Scientist: The target is a DUF4351 domain-containing protein from the Bacteroidota/Chlorobiota group.

Target sequence: MGDNQFWITLQHFEEVQTMPYITSFERNAIQRGHTEGLQQGLQQGLQQGLRKSILTLLMFRFGVLTEAVTEKISAIHSAEQLEQVMALALKSESLEAFVSQLPNT

Starting nanobody, numbered sequentially along the chain: QVQLVESGGGLVQAGGSLRLSCAASGSISGIWLMGWYRQAPGKQRELVAAIFDDGMKLYADSVKGRFTISRDNAKNTVYLQMNSLKPGDTAVYYCNLQDLVGPNLTDYWGQGTQVTVSS

Modelled complex:
Amino acid sequence: MGDNQFWITLQHFEEVQTMPYITSFERNAIQRGHTEGLQQGLQQGLQQGLRKSILTLLMFRFGVLTEAVTEKISAIHSAEQLEQVMALALKSESLEAFVSQLPNT
Amino acid sequence: QVQLVESGGGLVQAGGSLRLSCAASGSISGIWLMGWYRQAPGKQRELVAAIFDDGMKLYADSVKGRFTISRDNAKNTVYLQMNSLKPGDTAVYYCNLQDLVGPNLTDYWGQGTQVTVSS
Repeated sequence: MGDNQFWITLQHFEEVQTMPYITSFERNAIQRGHTEGLQQGLQQGLQQGLRKSILTLLMFRFGVLTEAVTEKISAIHSAEQLEQVMALALKSESLEAFVSQLPNT
Repeated sequence: QVQLVESGGGLVQAGGSLRLSCAASGSISGIWLMGWYRQAPGKQRELVAAIFDDGMKLYADSVKGRFTISRDNAKNTVYLQMNSLKPGDTAVYYCNLQDLVGPNLTDYWGQGTQVTVSS
């Protein structure tokens, strides 16, 4: 009985969140990290959402990813570190600069 | 446990086309990334194209406009259509599935298929 109300509420929430008061790229990046973590309440969901966002941003900005880079990102399990890596991916001027500043694991 | 079965590689002239397939068997969690890496001799293995579980696609700049990744959800199969092939595309192509959920991340790799583009 409550499942139908949950799905109807979730669908309505998603429609409101797509309104164009900020750029759709910025909205999508923020919503994926927050929504995936909040919906499940699991640290793992937030980590996976952040990894997806980091990979997308790196490919968009630099046009290339190597197995070495994707392996390093996969090895980061702290949401706090992944948020720091997201900020690094935004500010780095090259993939080489980004890689040189990744934490060792 | 997931197994990946690749097909579609071979020898082709420059300017030609090939289509790679990768079928995944077994159970996968709700968030994943599936696609293709390639490795030429003496080089690092690089991501070529990938598709997320929600359908978002990634392409390396070197293949944009020439390669297209697509998915058949009913068959758990990902395809890479490779058009306008160049000798620089010569490599072993590996299907990869990255499970992005859970504390123990699991990567699955295919056996690799050779693509050779002759001039």

Colleague: The structures are computed, and every effect on binding is a calculated estimate with no measurement behind it.

Scientist: Take L58K, in the binder's CDR2. Leu58 rests against Thr56 on a target helix. What does lysine do there?

Colleague: Predicted binding is weaker, and the variant has no reliable placement on the target. A charged side chain probably suits this spot less well than a nonpolar one. The starting design remains the current lead.

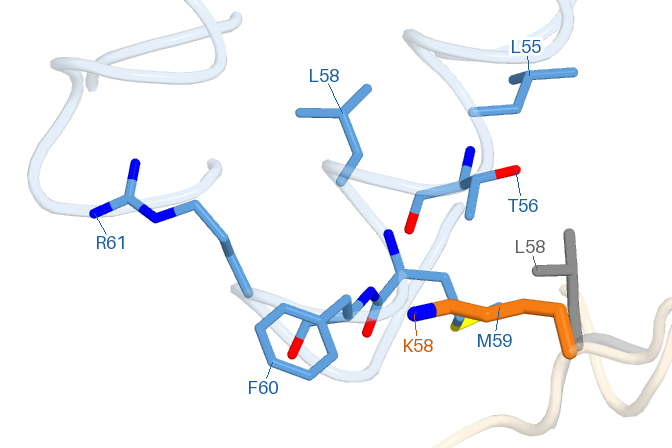
L58K with target residues including Leu55, Thr56 and Met59; close-ups show the old side chain in gray, the new one in orange and the target in blue. Only one of the repeated predictions is pictured each time, with dashes for its possible hydrogen bonds; a bond that most other predictions lack is treated as absent in the text.

Scientist: Also in CDR2, Asp54 forms a salt bridge with the target's Lys52. What about D54Y?

Colleague: That variant is less likely to bind, by the model, and its position is uncertain. Tyrosine has no negative charge to offer the lysine, which may explain the loss. Asp54 stays.

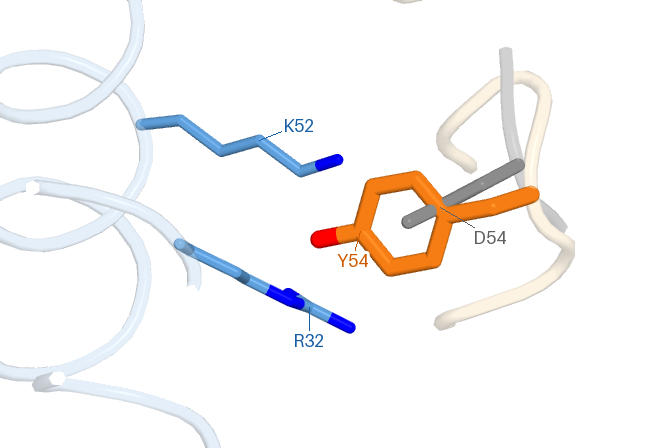
D54Y with the target's Arg32 and Lys52.

Scientist: V101A shortens a CDR3 residue that only grazes the target's Gln48. Does it matter?

Colleague: Predicted binding is essentially unchanged. Ala101 sits more snugly against Gln48, but the binder's Leu105 loses contact with the target's Arg51. The two changes may cancel, and the mutation is not kept.

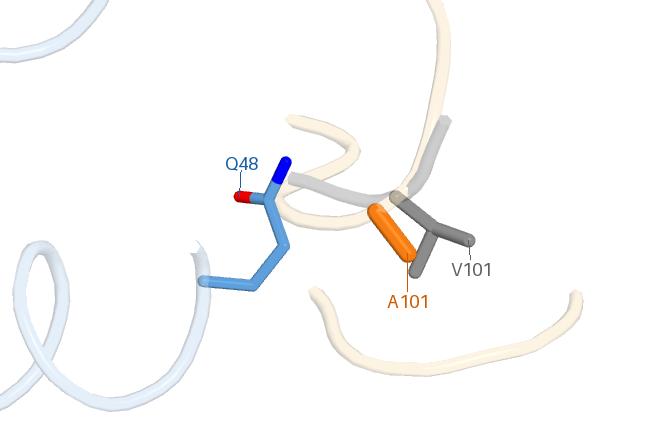
V101A with the target's Gln48.

Scientist: Pro103, in the same loop, brushes the target's Gln44 and His77. How does P103L fare?

Colleague: It is expected to hurt, so proline stays. No dependable bound structure emerges, which leaves the cause unclear, though a bulky side chain may fit this part of the loop poorly.

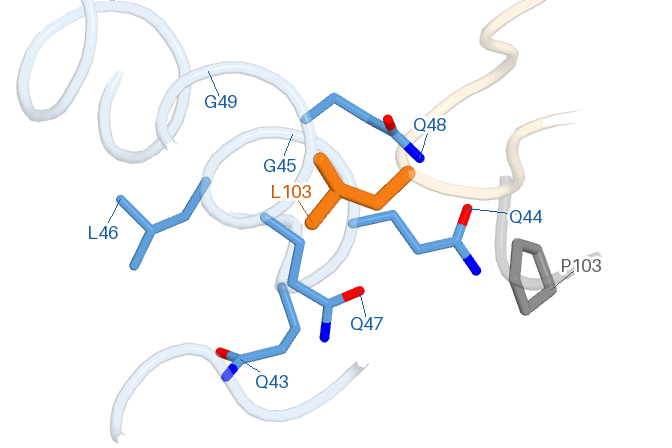
P103L with the target's stretch from Gln43 to Gly49.

Scientist: L100S puts a small polar residue into CDR3, where Leu100 lightly touches the target's Gln48 and Arg51. What happens?

Colleague: The variant is predicted to bind much more tightly and becomes the current lead. Ser100 itself only skims the target's Gln44 and Gln48. The new contacts lie elsewhere: Trp32 in the binder's CDR1 now packs against Gln48 and Arg51, and the binder's Leu58 reaches the target's Leu55. Removing a bulky, greasy group from beside polar residues plausibly lets the binder settle closer to the helix.

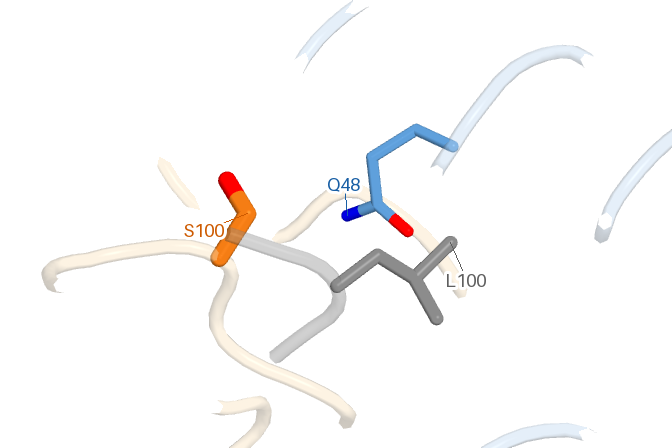
L100S with the target's Gln48.

Scientist: Asp107 in CDR3 has no persistent contact with the target. What if D107R reverses its charge?

Colleague: On this lead, that is computed to be strongly unfavorable, and the binder has no well-defined placement. The contacts don't explain it, since the aspartate had none to lose. The current lead stands.

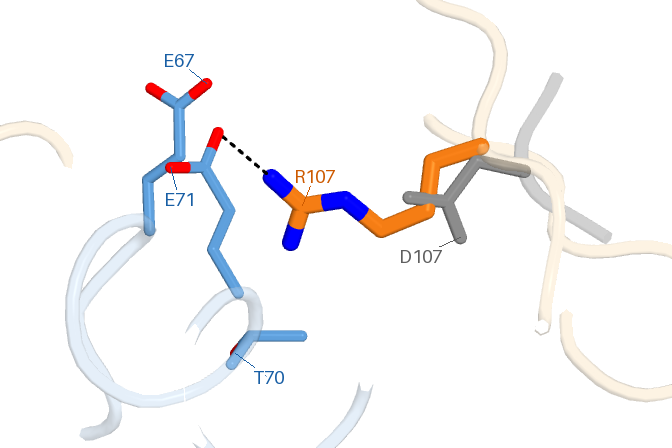
D107R with the target's Glu67, Thr70 and Glu71.

Scientist: The binder's Leu58 now lies against both Leu55 and Thr56 of the target. What does L58E give?

Colleague: Much weaker predicted binding, with no trustworthy structure for the complex, so it is dropped. Both charges have now done poorly here. The likely reason is that either must give up water to occupy a largely nonpolar contact.

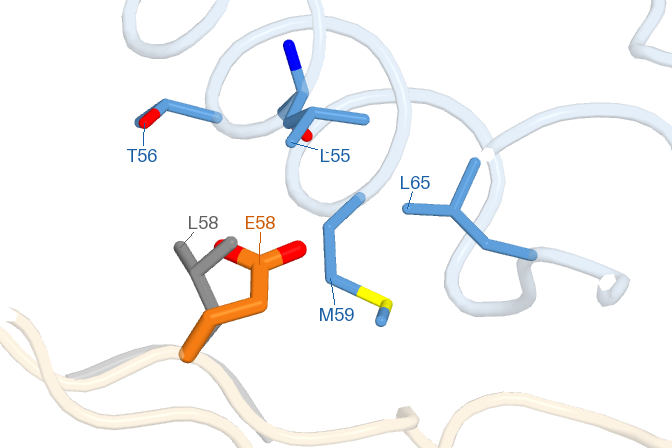
L58E with the target's Leu55, Thr56, Met59 and Leu65.

Scientist: Met56 in CDR2 leans on the target's Lys52 and Thr56. How about M56P?

Colleague: The model makes that variant far less likely to bind and cannot place it with confidence. Proline lacks methionine's reach and also constrains the backbone, and either could be responsible. Methionine stays.

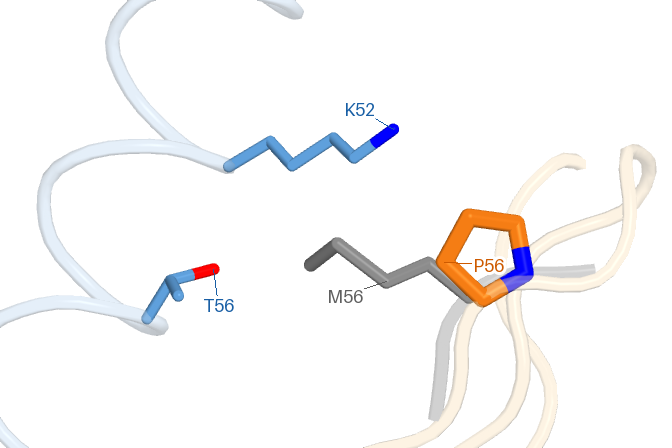
M56P with the target's Lys52 and Thr56.

Scientist: In CDR3, Asn104 hydrogen-bonds to His77, in a target loop. What comes of N104G?

Colleague: Predicted binding is weaker. Gly104 keeps only a faint contact with His77 and has no side chain to make the hydrogen bond, which probably accounts for the cost. Asn104 is retained.

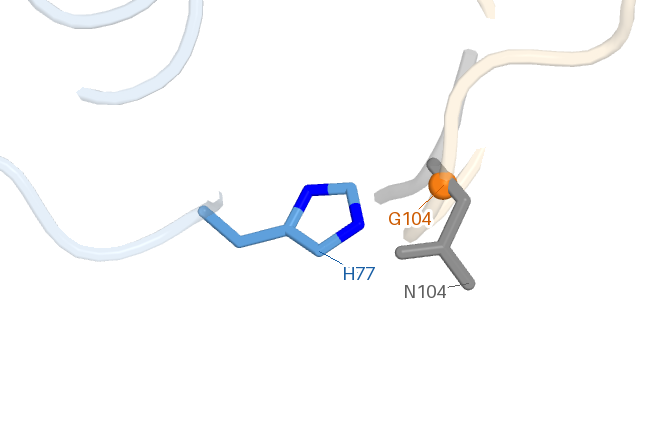
N104G with the target's His77.

Scientist: D54K changes the binder's side of the salt bridge with the target's Lys52. What is the prediction?

Colleague: It is expected to hurt badly, and no convincing binding arrangement appears. An attractive pair is replaced by two positive charges, which presumably repel each other. The current lead is unchanged.

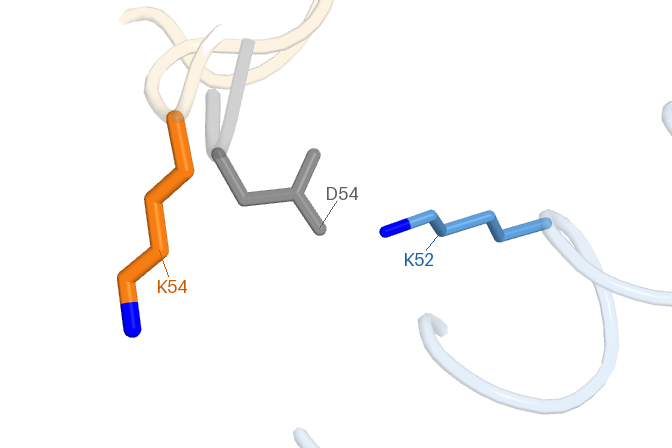
D54K with the target's Lys52.

Scientist: The binder's Phe52, in CDR2, also packs against the target's Lys52. What does F52V do?

Colleague: That variant is predicted to bind far more weakly, with an unresolved position, and is set aside. An aromatic ring can lie along a lysine's carbon chain and interact with its charge. Valine is probably too small to cover that surface.

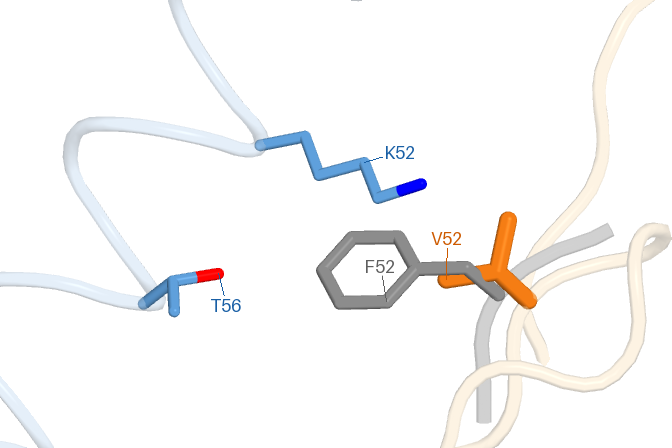
F52V with the target's Lys52 and Thr56.

Scientist: And M56N, at the methionine that touches the target's Lys52 and Thr56?

Colleague: It is computed to be highly unfavorable, again without a reliable complex, so Met56 remains. Asparagine restricts the backbone much less than proline does, yet fares poorly too. That suggests the long, nonpolar side chain is what matters.

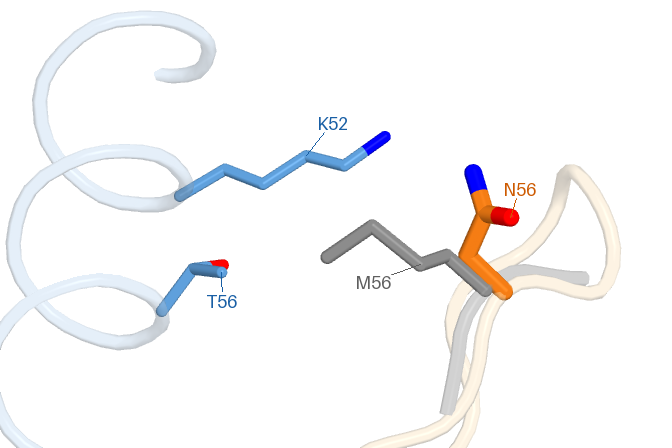
M56N with the target's Lys52 and Thr56.

Scientist: In the current lead, Pro103 just grazes the target's His77. What about P103G?

Colleague: Predicted binding is stronger, and this variant becomes the current lead, carrying L100S with it. Gly103 makes light contact with the target's Gln44, Gln47, Arg51 and His77. None of these is substantial, so the benefit may come from a smaller, more flexible residue letting CDR3 follow the target's surface.

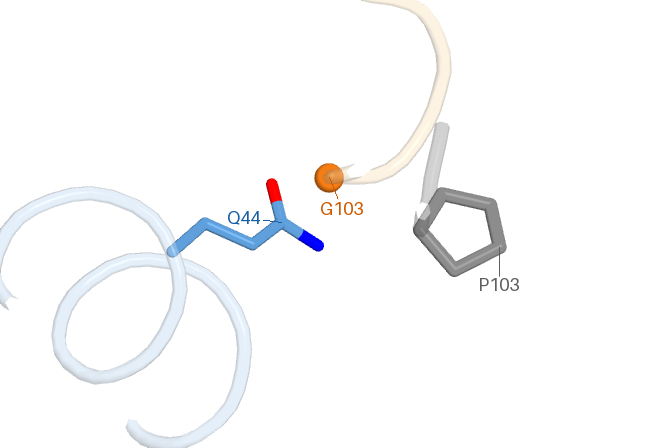
P103G with the target's Gln44.

Scientist: D54I puts a branched, nonpolar residue in place of the aspartate paired with the target's Lys52. How does it do?

Colleague: By the model it is much less likely to bind, and where it would sit is unclear. Isoleucine might touch the lysine's carbon chain, but it cannot balance the charge, which seems to be this position's job. It is not adopted.

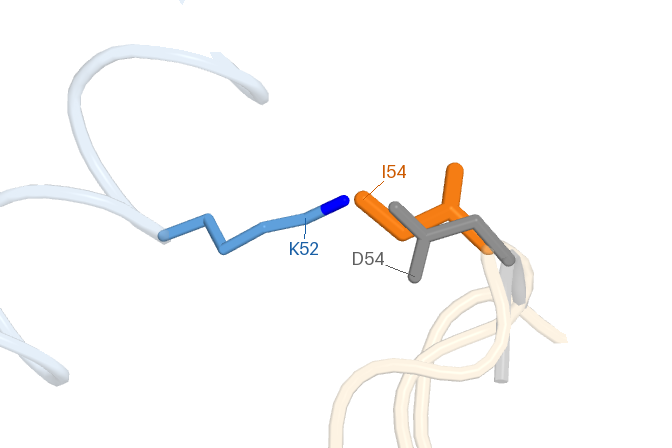
D54I with the target's Lys52.

Scientist: What about G103L, given the glycine's light contacts with the target's Gln44, Gln47, Arg51 and His77?

Colleague: The variant is predicted to bind more weakly, so glycine stays. Leu103 does pack against the target's Gln40, Gln43 and Gln44, and the binder's Ser100 gains a hydrogen bond to that Gln44. However, the binder's Leu105 loses its contact with the target's Ser74. Leucine may shift the loop from a better fit, so added contacts alone are a poor guide.

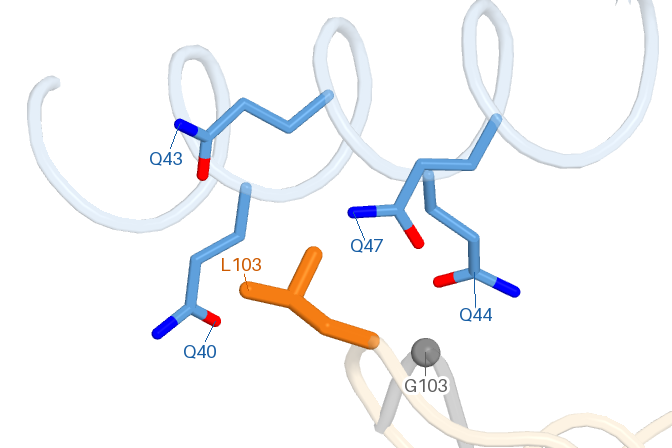
G103L with the target's Gln40, Gln43, Gln44 and Gln47.

Scientist: D54W brings a large ring to the position that forms the salt bridge with the target's Lys52. What is the result?

Colleague: Predicted binding is far weaker, with no credible placement, and aspartate is kept. Tyrosine, lysine, isoleucine and tryptophan differ widely, but all lack a negative charge and all are larger than aspartate. The lost salt bridge is the simplest explanation, though crowding could contribute.

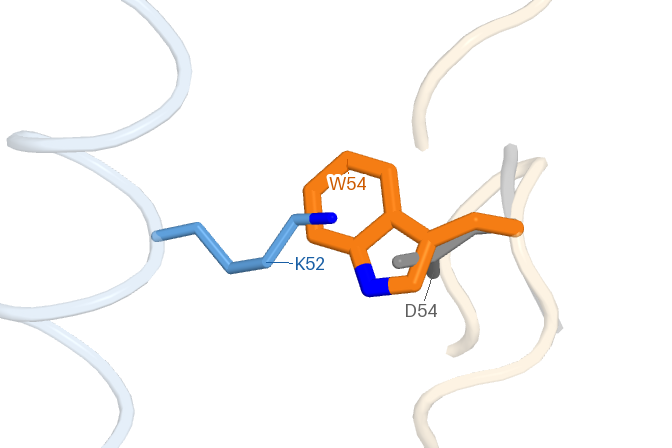
D54W with the target's Lys52.

Scientist: L58T puts an uncharged residue where the binder's leucine meets the target's Leu55 and Thr56. How does that go?

Colleague: It is expected to hurt a great deal, and the binder's position becomes uncertain. Avoiding charge is apparently not enough, since the shorter, more polar threonine probably cannot fill leucine's place. Leu58 stays.

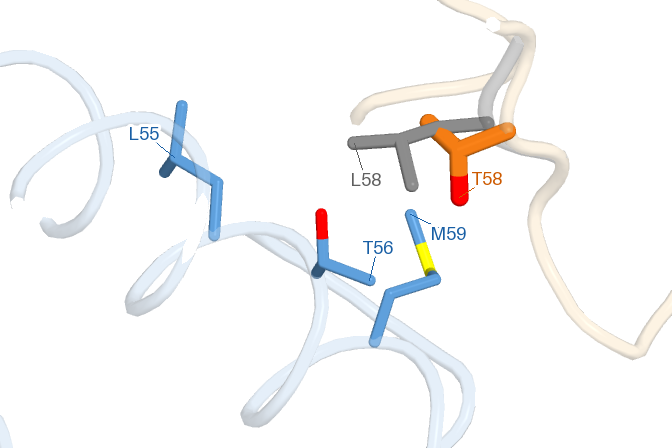
L58T with the target's Leu55, Thr56 and Met59.

Scientist: Leu105 in CDR3 sits against the target's Arg51 and Ser74. What does L105M change?

Colleague: The predictions put it about level with the current lead, which stays as it is. Met105 touches Arg51, Ser74 and His77 only lightly. The site seems to tolerate another nonpolar side chain of similar size.

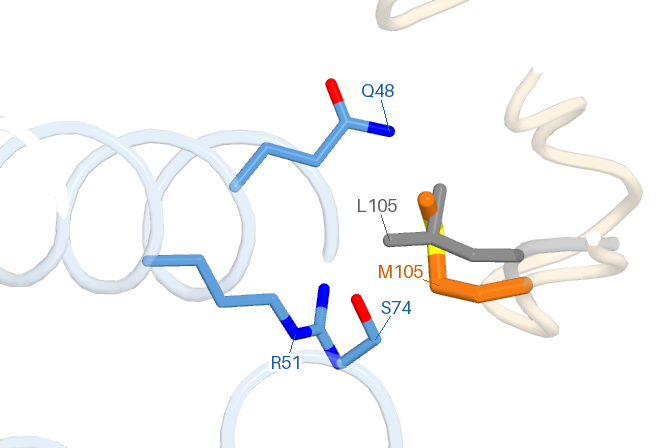
L105M with the target's Gln48, Arg51 and Ser74.

Scientist: Asp107 still has no lasting target contact. What does D107R do on the current lead?

Colleague: Here it is computed to be favorable, and it is kept. Arg107 hydrogen-bonds to the target's Thr70, through both backbone and side chain, and to Ser74, while packing against Glu71. The binder's Tyr37 also gains packing against Thr70. A long, positive hydrogen-bond donor plausibly suits this polar, acidic helix. The earlier D107R variant differed only in having proline at 103, so glycine there may let the loop bring the arginine into place.

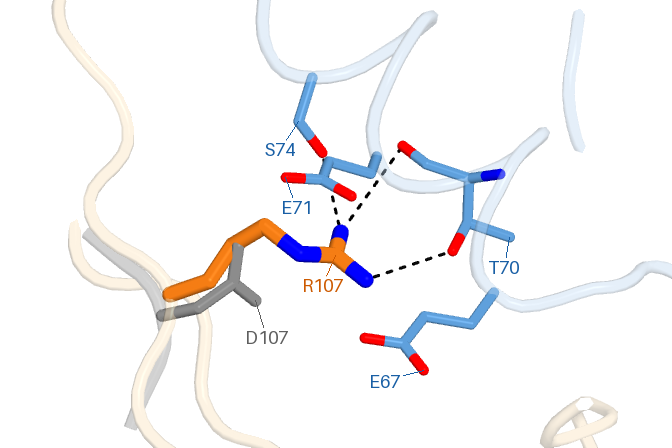
D107R with the target's Glu67, Thr70, Glu71 and Ser74.

Scientist: Which design comes out best overall?

Colleague: The one combining L100S, P103G and D107R. Its predicted binding is much stronger than the starting design's, and its interface is modelled with confidence.

Final sequence: QVQLVESGGGLVQAGGSLRLSCAASGSISGIWLMGWYRQAPGKQRELVAAIFDDGMKLYADSVKGRFTISRDNAKNTVYLQMNSLKPGDTAVYYCNLQDSVGGNLTRYWGQGTQVTVSS

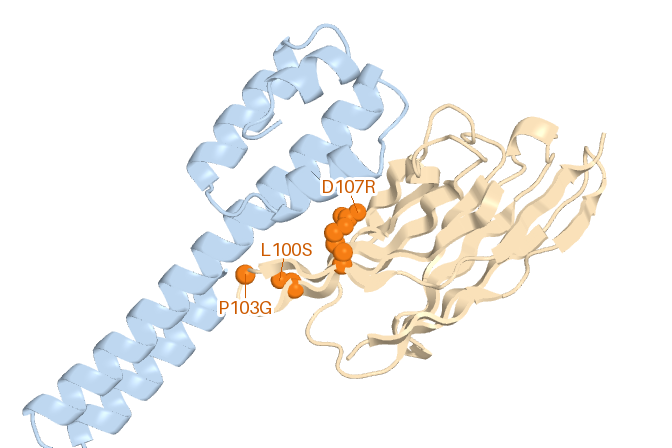
The final complex, with the target in pale blue, the binder in pale orange and the side chains that differ from the start as orange spheres.

Scientist: So what does this target want from a binder?

Colleague: The predictions favor a CDR2 that matches the target helix carrying Lys52, Leu55 and Thr56. That means an aspartate at binder position 54 for the salt bridge, an aromatic ring at 52, and sizeable nonpolar side chains at 56 and 58. Trp32 in CDR1 covers the target's Gln48, Arg51 and Lys52.

The framework holds another part of the modelled interface, although no variant tests it. The binder's Arg45 forms a salt bridge with the target's Glu67, and Tyr37 and Trp109 pack against that glutamate. The binder's Leu47 lies against the target's Met59 and Leu65. Backbone hydrogen bonds join the binder's Arg45, Leu47 and Asp61 to the target's Glu67, Leu65 and Gly63, respectively.

In CDR3, the predictions favor a small polar serine at 100, which hydrogen-bonds to the target's Gln48 in the final design, and glycine at 103. They favor keeping Asn104 beside the target's His77 and a medium-sized nonpolar residue at 105. Arginine at 107, reaching the target's Thr70, Glu71 and Ser74, is favored only with Gly103 present. They weigh against losing the negative charge at 54, shrinking 52 or 56, putting charged or small polar residues at 58, and placing leucine at 100 or 103.